Side-chain swaps in a minibinder against PhnH

The target was the bacterial phosphonate C-P lyase system protein PhnH.

Target sequence: MAVPLMSPQEERNHVTFTALMRALSHPGREQRLPDTGLAAFVAIGDALVDLETSYYTPHDALAAALVRTGARFLSPLQARYQFYPQLHDQHLDHLRVAPTGDYVAPEDSATLVVGCVIGSGPAVELRGPGIRSAIEVRIDGLPAAFWSLRAGTLRYPLGWDVFLVAGDRVIGLPRTTRVEMIE

Starting binder sequence: RIDKKTKKDIFEVMKKLFKALDKSDDDDDYDEYDKALDKLMKKPTSRRERKLLFRMFLRNFYTAF

Here is the predicted structure of the unmutated complex.
């Protein structure tokens, strides 16, 4: 059987995409990305967005890098993929207005890709689909109000989903994951 | 464009994955889930197919749990 060959870029997109799917399937479990730092954000954009969708980022270099996807650059109110290599307090207003889907199509919502620090800082306990019982992770580098904002935004099945990225590591935080601050 | 047969195959595999995940409470069942996911990840060969899989995954993930 002849397997269709992918271009080098499609192969890279596939590896990145697989890590993201695993991250959503096992929320809280770290997955390894083939790229690190800002390049990881570019690679995630390359894997997820194209001319049929839209993106937003306040990071100028990243915005420029993602033009090649053909996706529309739109405001936080409309963009379906939003990238925040650093999430600052002022960006919380963006998250408040980000698309959350509707009951017919809950997946017509924002996917947020947010930079953070994994392994230090405040501890959170995660529960929900894809988690056997509970998993504890330490996440730093987020605005203090991030977790309460997320909790207030989610109205199951409506909400948005998050990929937390630190260097070359990613954790998935789909809207189905219940989060409790531990300390 | 994703043809009708390919959409149906992705959907059936996704349903199998979510059904297995919903029933699992030990490491062996999670290993079966991972194997099914790996197999599913080998099916798409284009960005369009990956995007369809992503949207179908999210939709089923939200409506099955």

All structures and effects described here were computed predictions, not measurements.

The first design put tyrosine in place of binder Arg55, which formed a salt bridge with target Asp108, and phenylalanine in place of Leu58, which grazed target Leu24, Glu107 and Asp161. Judged against the starting binder, its predicted hold was neither firmer nor looser. Tyr55 lay against target Glu107, and Phe58 against target Leu24 and Asp161. Added packing may have offset the lost salt bridge. The starting binder remained the running best.

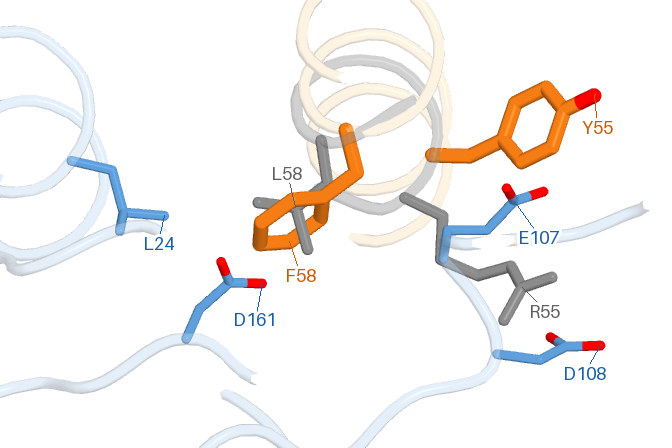
Tyrosine in place of Arg55 and phenylalanine in place of Leu58, with old side chains gray, new ones orange, and target Leu24, Glu107, Asp108 and Asp161 blue. These views use one predicted model apiece and draw its polar contacts as dashes; a bond that most other predictions lack is treated as absent in the text.

Next came glutamine in place of binder Asp38, a salt-bridge partner of target Arg22. This design seemed, in the prediction, to bind about as strongly as the running best. Gln38 still rested on Arg22, suggesting that the charge pair was dispensable.

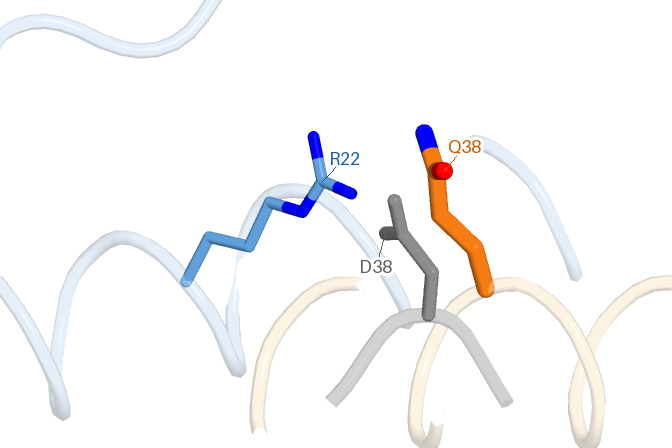
Glutamine in place of Asp38, beside target Arg22.

Asparagine was then tried in place of Leu21, which sat in the binder's first helix against target Gly130. Predicted binding improved, and this became the running best. Asn21 lay against target Pro129, while binder Tyr33 gained a hydrogen bond to the backbone of target Ser25. A smaller, polar side chain may have fitted this target loop more comfortably.

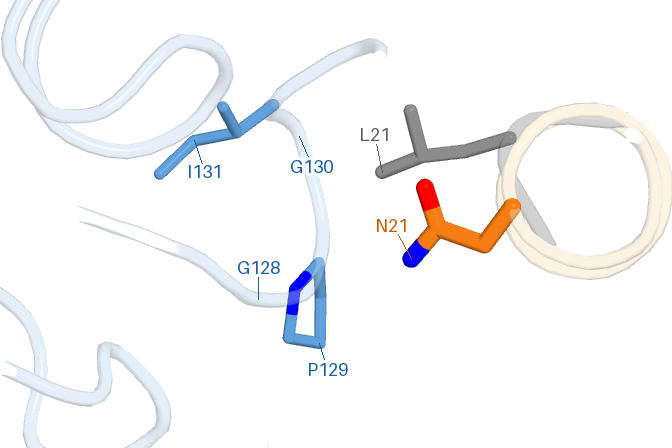
Asparagine in place of Leu21, with the old binder laid onto the new pose, near target Gly128, Pro129, Gly130 and Ile131.

Another design had arginine in place of binder Lys51, which formed salt bridges with target Asp50 and Glu52. Its modelled hold matched that of the running best. Arg51 kept both bridges and also touched target Thr53, so either positive side chain apparently served this acidic loop.

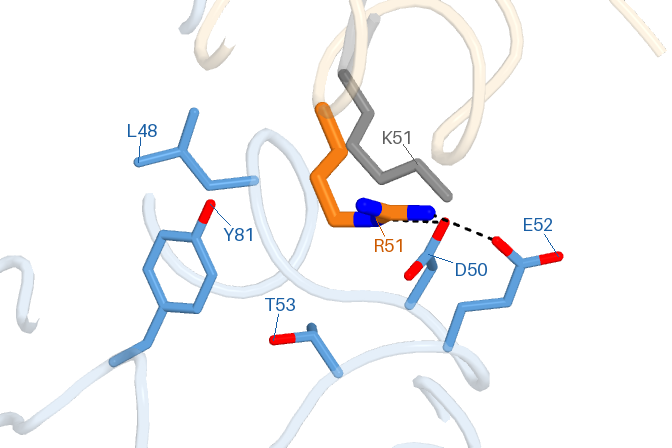
Arginine in place of Lys51, near target Asp50, Glu52 and Thr53.

Two swaps in the binder's third helix followed: lysine in place of Arg50 and asparagine in place of Tyr62. Arg50 had paired with target Glu10 and touched Asn13, His14 and Phe17. Tyr62 had lain among target Pro106, Glu107, Asp161 and Arg175, hydrogen bonding to the latter two. The design was predicted to bind far more strongly than the running best, and both swaps were carried forward.

Lys50 hydrogen bonded to target His14, and binder Arg47 took over the bridge to target Glu10. Asn62 kept the hydrogen bond to target Asp161 and one from its own backbone to target Tyr156. Removing the ring may have eased crowding, although this design alone could not divide the credit between the swaps.

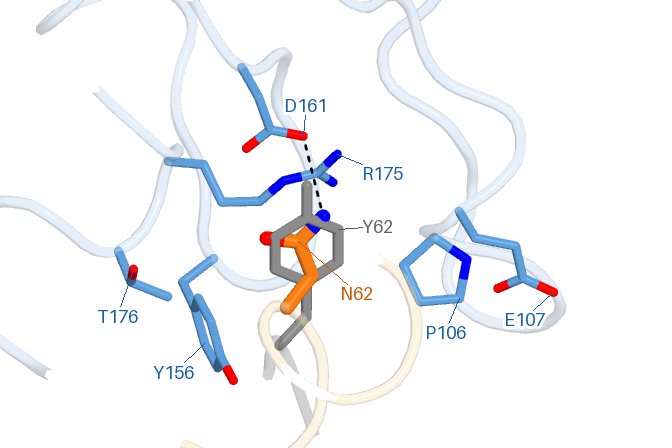
Asparagine in place of Tyr62, among target Pro106, Glu107, Tyr156, Asp161, Arg175 and Thr176.

Glutamine went in place of binder Phe57, whose ring rested on target Met21. Computed binding deteriorated, and the swap was dropped. Gln57 still touched Met21 and hydrogen bonded to its backbone, but the binder shifted, and its Tyr30 and Tyr33 lost hydrogen bonds to the target backbone. The ring probably helped seat the binder.

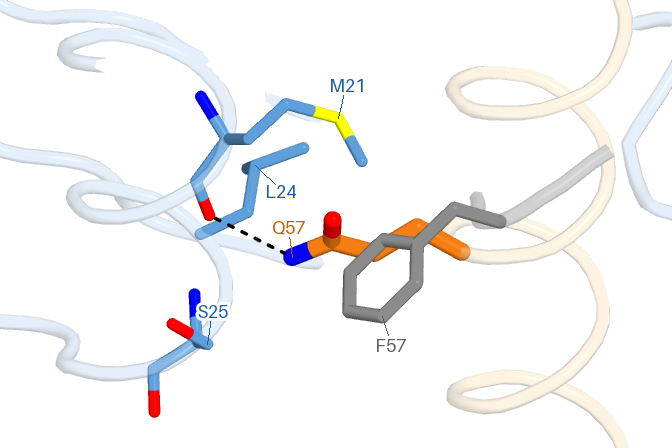
Glutamine in place of Phe57, near target Met21, Leu24 and Ser25.

The next design carried threonine in place of binder Asp38, still paired with target Arg22. Against the running best, its predicted hold was no firmer and no looser. Thr38 hydrogen bonded to Arg22, and binder Asp34 picked up a salt bridge to it, perhaps compensating for the missing charge.

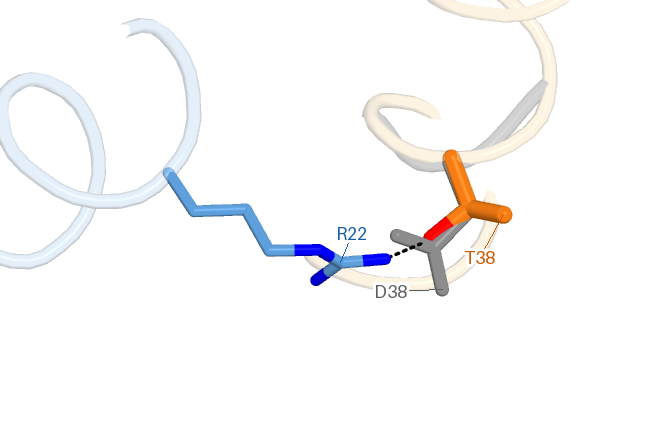
Threonine in place of Asp38, beside target Arg22.

Threonine in place of binder Ser24, a loop residue brushing target Arg132, came with valine in place of Asn62, which contacted target Tyr156, Asp161 and Arg175. The design was expected to bind about as strongly as the running best. Thr24 stayed marginal, while Val62 lost the hydrogen bond to Asp161 and kept the other contacts. Compactness at position 62 may have mattered more than that bond.

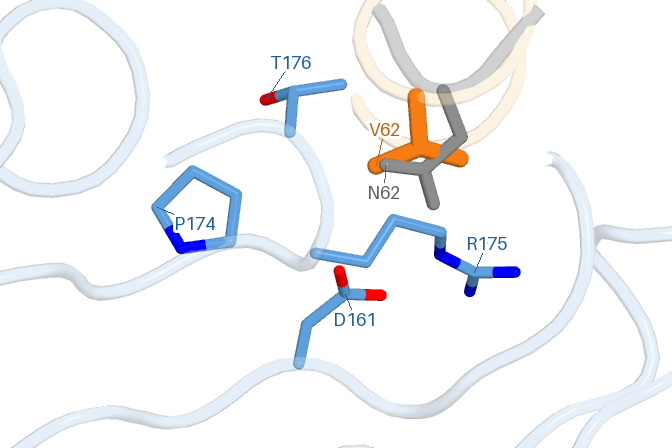
Valine in place of Asn62, near target Asp161, Pro174, Arg175 and Thr176.

Another pair put glutamate in place of binder Asp27, which bridged to target Arg132, and tryptophan in place of Asn62, the partner of target Asp161. Predicted binding deteriorated sharply. Glu27 kept its bridge, while Trp62 spread across target Glu107, Asp161, Pro174, Arg175 and Thr176 without the hydrogen bond to Asp161. Binder Arg47 also lost its bridge to target Glu10. The bulky ring was the likelier cause, though neither swap was isolated.

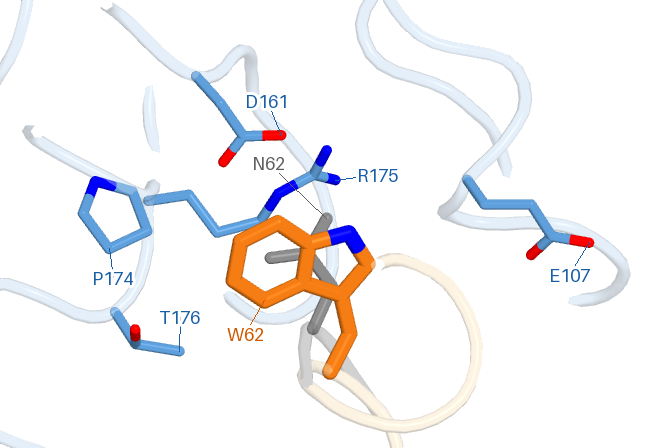
Tryptophan in place of Asn62, among target Glu107, Asp161, Pro174, Arg175 and Thr176.

Tyrosine was then put in place of binder Phe57, over target Met21. Judged against the running best, the modelled hold was firmer, and the swap was kept. Tyr57 stayed on Met21 and added a hydrogen bond to target Ser25, while binder Tyr30 gained one to the backbone of target Arg132. Tyrosine probably succeeded where glutamine had not because it supplied a polar group while preserving the ring.

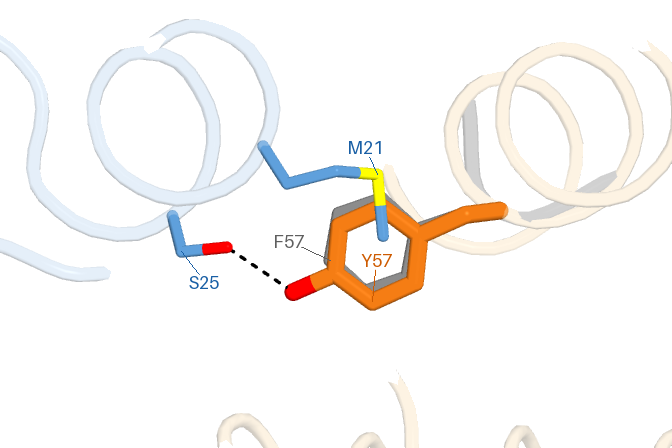
Tyrosine in place of Phe57, beside target Met21 and Ser25.

In the binder's second helix, leucine went in place of Met41, which touched target Phe17, Thr18, Met21 and Arg22. Predicted binding seemed about as strong as for the running best. Leu41 reached only Met21 and Arg22, but new contacts elsewhere, including binder Leu53 against target Met21, may have made up the difference.

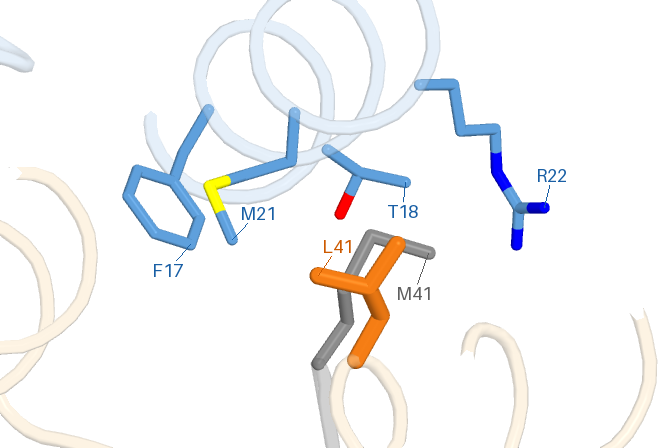
Leucine in place of Met41, near target Phe17, Thr18, Met21 and Arg22.

The following design combined asparagine in place of binder Phe11, which had no lasting target contact, with tyrosine in place of Asn62, still bonded to target Asp161. Binding weakened in the prediction. Asn11 likewise made no consistent contact, and Tyr62 leaned on target Pro106, Glu107 and Arg175 without bonding to Asp161. Either bulk at position 62 or a disturbance of the binder's first helix could have been responsible.

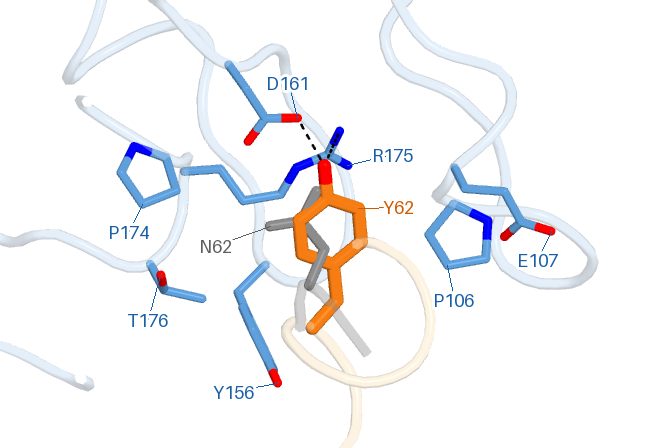
Tyrosine in place of Asn62, near target Pro106, Glu107, Tyr156, Asp161 and Arg175.

Tyrosine in place of binder Asn62 was also tried alone, again replacing the residue that met target Tyr156, Asp161 and Arg175. The computed hold was looser than that of the running best. Tyr62 hydrogen bonded to both Asp161 and Arg175, yet binder Pro44 left target Phe17 and binder Arg55 lost its bond to the backbone of target Leu48. This isolated a preference for asparagine over tyrosine, plausibly because a large ring here altered how the rest of the binder sat.

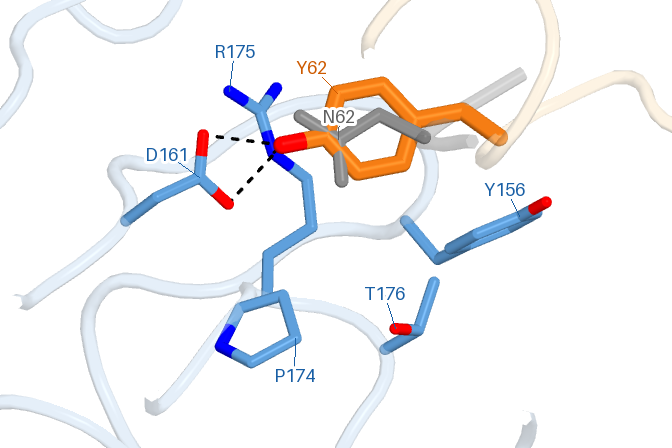
Tyrosine in place of Asn62, near target Tyr156, Asp161, Pro174, Arg175 and Thr176.

Next was tyrosine in place of binder Leu53, which lay against target Phe17. The design was predicted to bind less strongly than the running best. Tyr53 touched the same residue, and the contacts did not explain the decline.

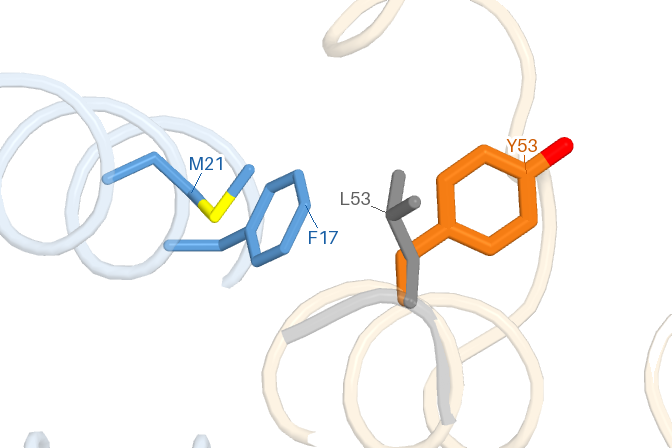
Tyrosine in place of Leu53, near target Phe17 and Met21.

Isoleucine went in place of binder Lys51, which by then ran along target Ala47 to Asp50 and hydrogen bonded to the backbone of target Asp46 and Val49. Modelled binding held steady. Ile51 kept most of the packing, and binder Arg47 took over the hydrogen bonds, which probably covered the loss.

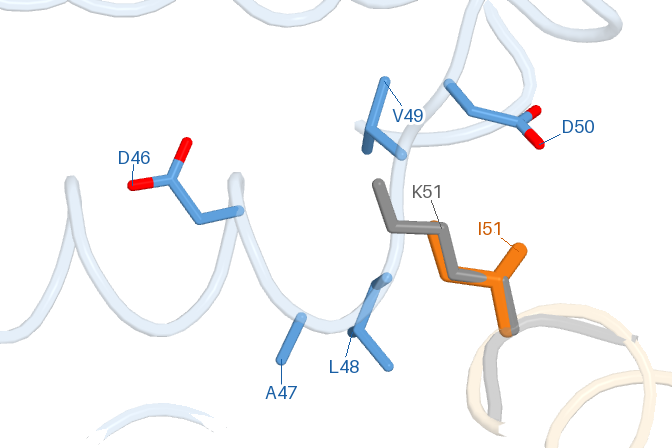
Isoleucine in place of Lys51, along target Asp46, Ala47, Leu48, Val49 and Asp50.

Another design had leucine in place of binder Phe61, which touched target Pro129 and Pro174. Compared with the running best, its expected hold was essentially unchanged. Leu61 settled against target Leu24 instead, so one nonpolar contact may have stood in for another.

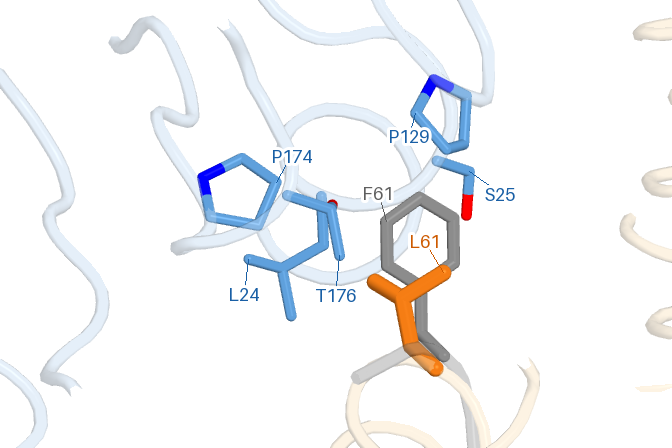
Leucine in place of Phe61, near target Leu24, Pro129 and Pro174.

Glutamine was tried in place of binder Arg55, which bridged to target Asp50 and hydrogen bonded to the backbone of target Leu48. The design was predicted to bind about as strongly as the running best. Gln55 only skimmed target Thr53 and Tyr81, suggesting that the arginine's polar contacts had brought little net benefit.

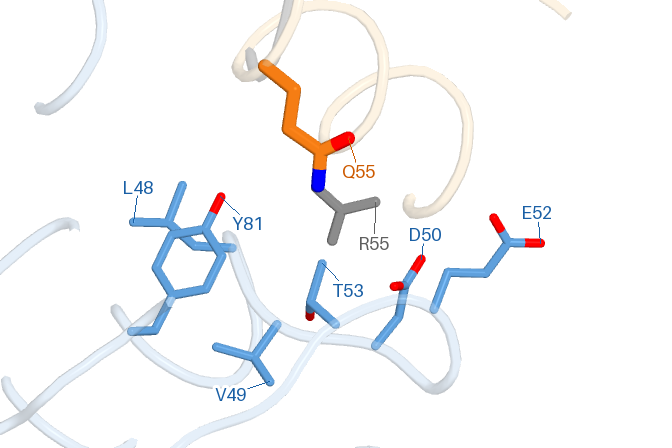
Glutamine in place of Arg55, near target Leu48, Asp50, Thr53 and Tyr81.

The best design overall carried asparagine in place of Leu21, lysine in place of Arg50, tyrosine in place of Phe57 and asparagine in place of Tyr62. It was predicted to bind far better than the starting binder, with a confidently modelled interface.

Final binder sequence: RIDKKTKKDIFEVMKKLFKANDKSDDDDDYDEYDKALDKLMKKPTSRREKKLLFRMYLRNFNTAF

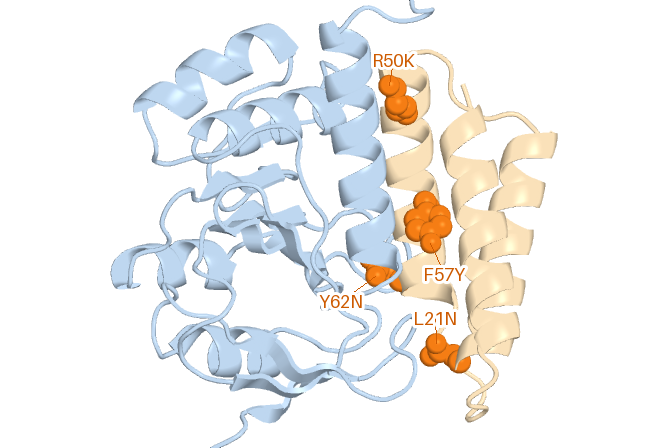
The whole final complex, with the target pale blue, the binder pale orange and side chains that differ from the start as orange spheres.

The predictions favored a binder whose nonpolar and aromatic side chains, Met41, Leu53, Phe54, Tyr57 and Leu58, covered the target patch around Phe17, Met21 and Leu24. Position 57 did best with a ring that could also hydrogen bond to target Ser25. Position 62, facing target Asp161 and Arg175, suited a compact residue such as asparagine, with valine apparently tolerated. Asparagine was also preferred to leucine at position 21, beside target Pro129. Lysine at position 50 belonged to the largest gain but was never tested alone.

Around that core, binder Asp27, Tyr30 and Tyr33 met target Arg132, Ser25 and His26, and basic residues of the third helix faced target Glu10, Asp50, Glu52 and Glu107. The charges at binder positions 38, 51 and 55 were individually replaceable, and leucine served at 41 or 61. The predictions argued against large aromatics at 62, tyrosine at 53 and glutamine at 57, even where the swap added a local hydrogen bond.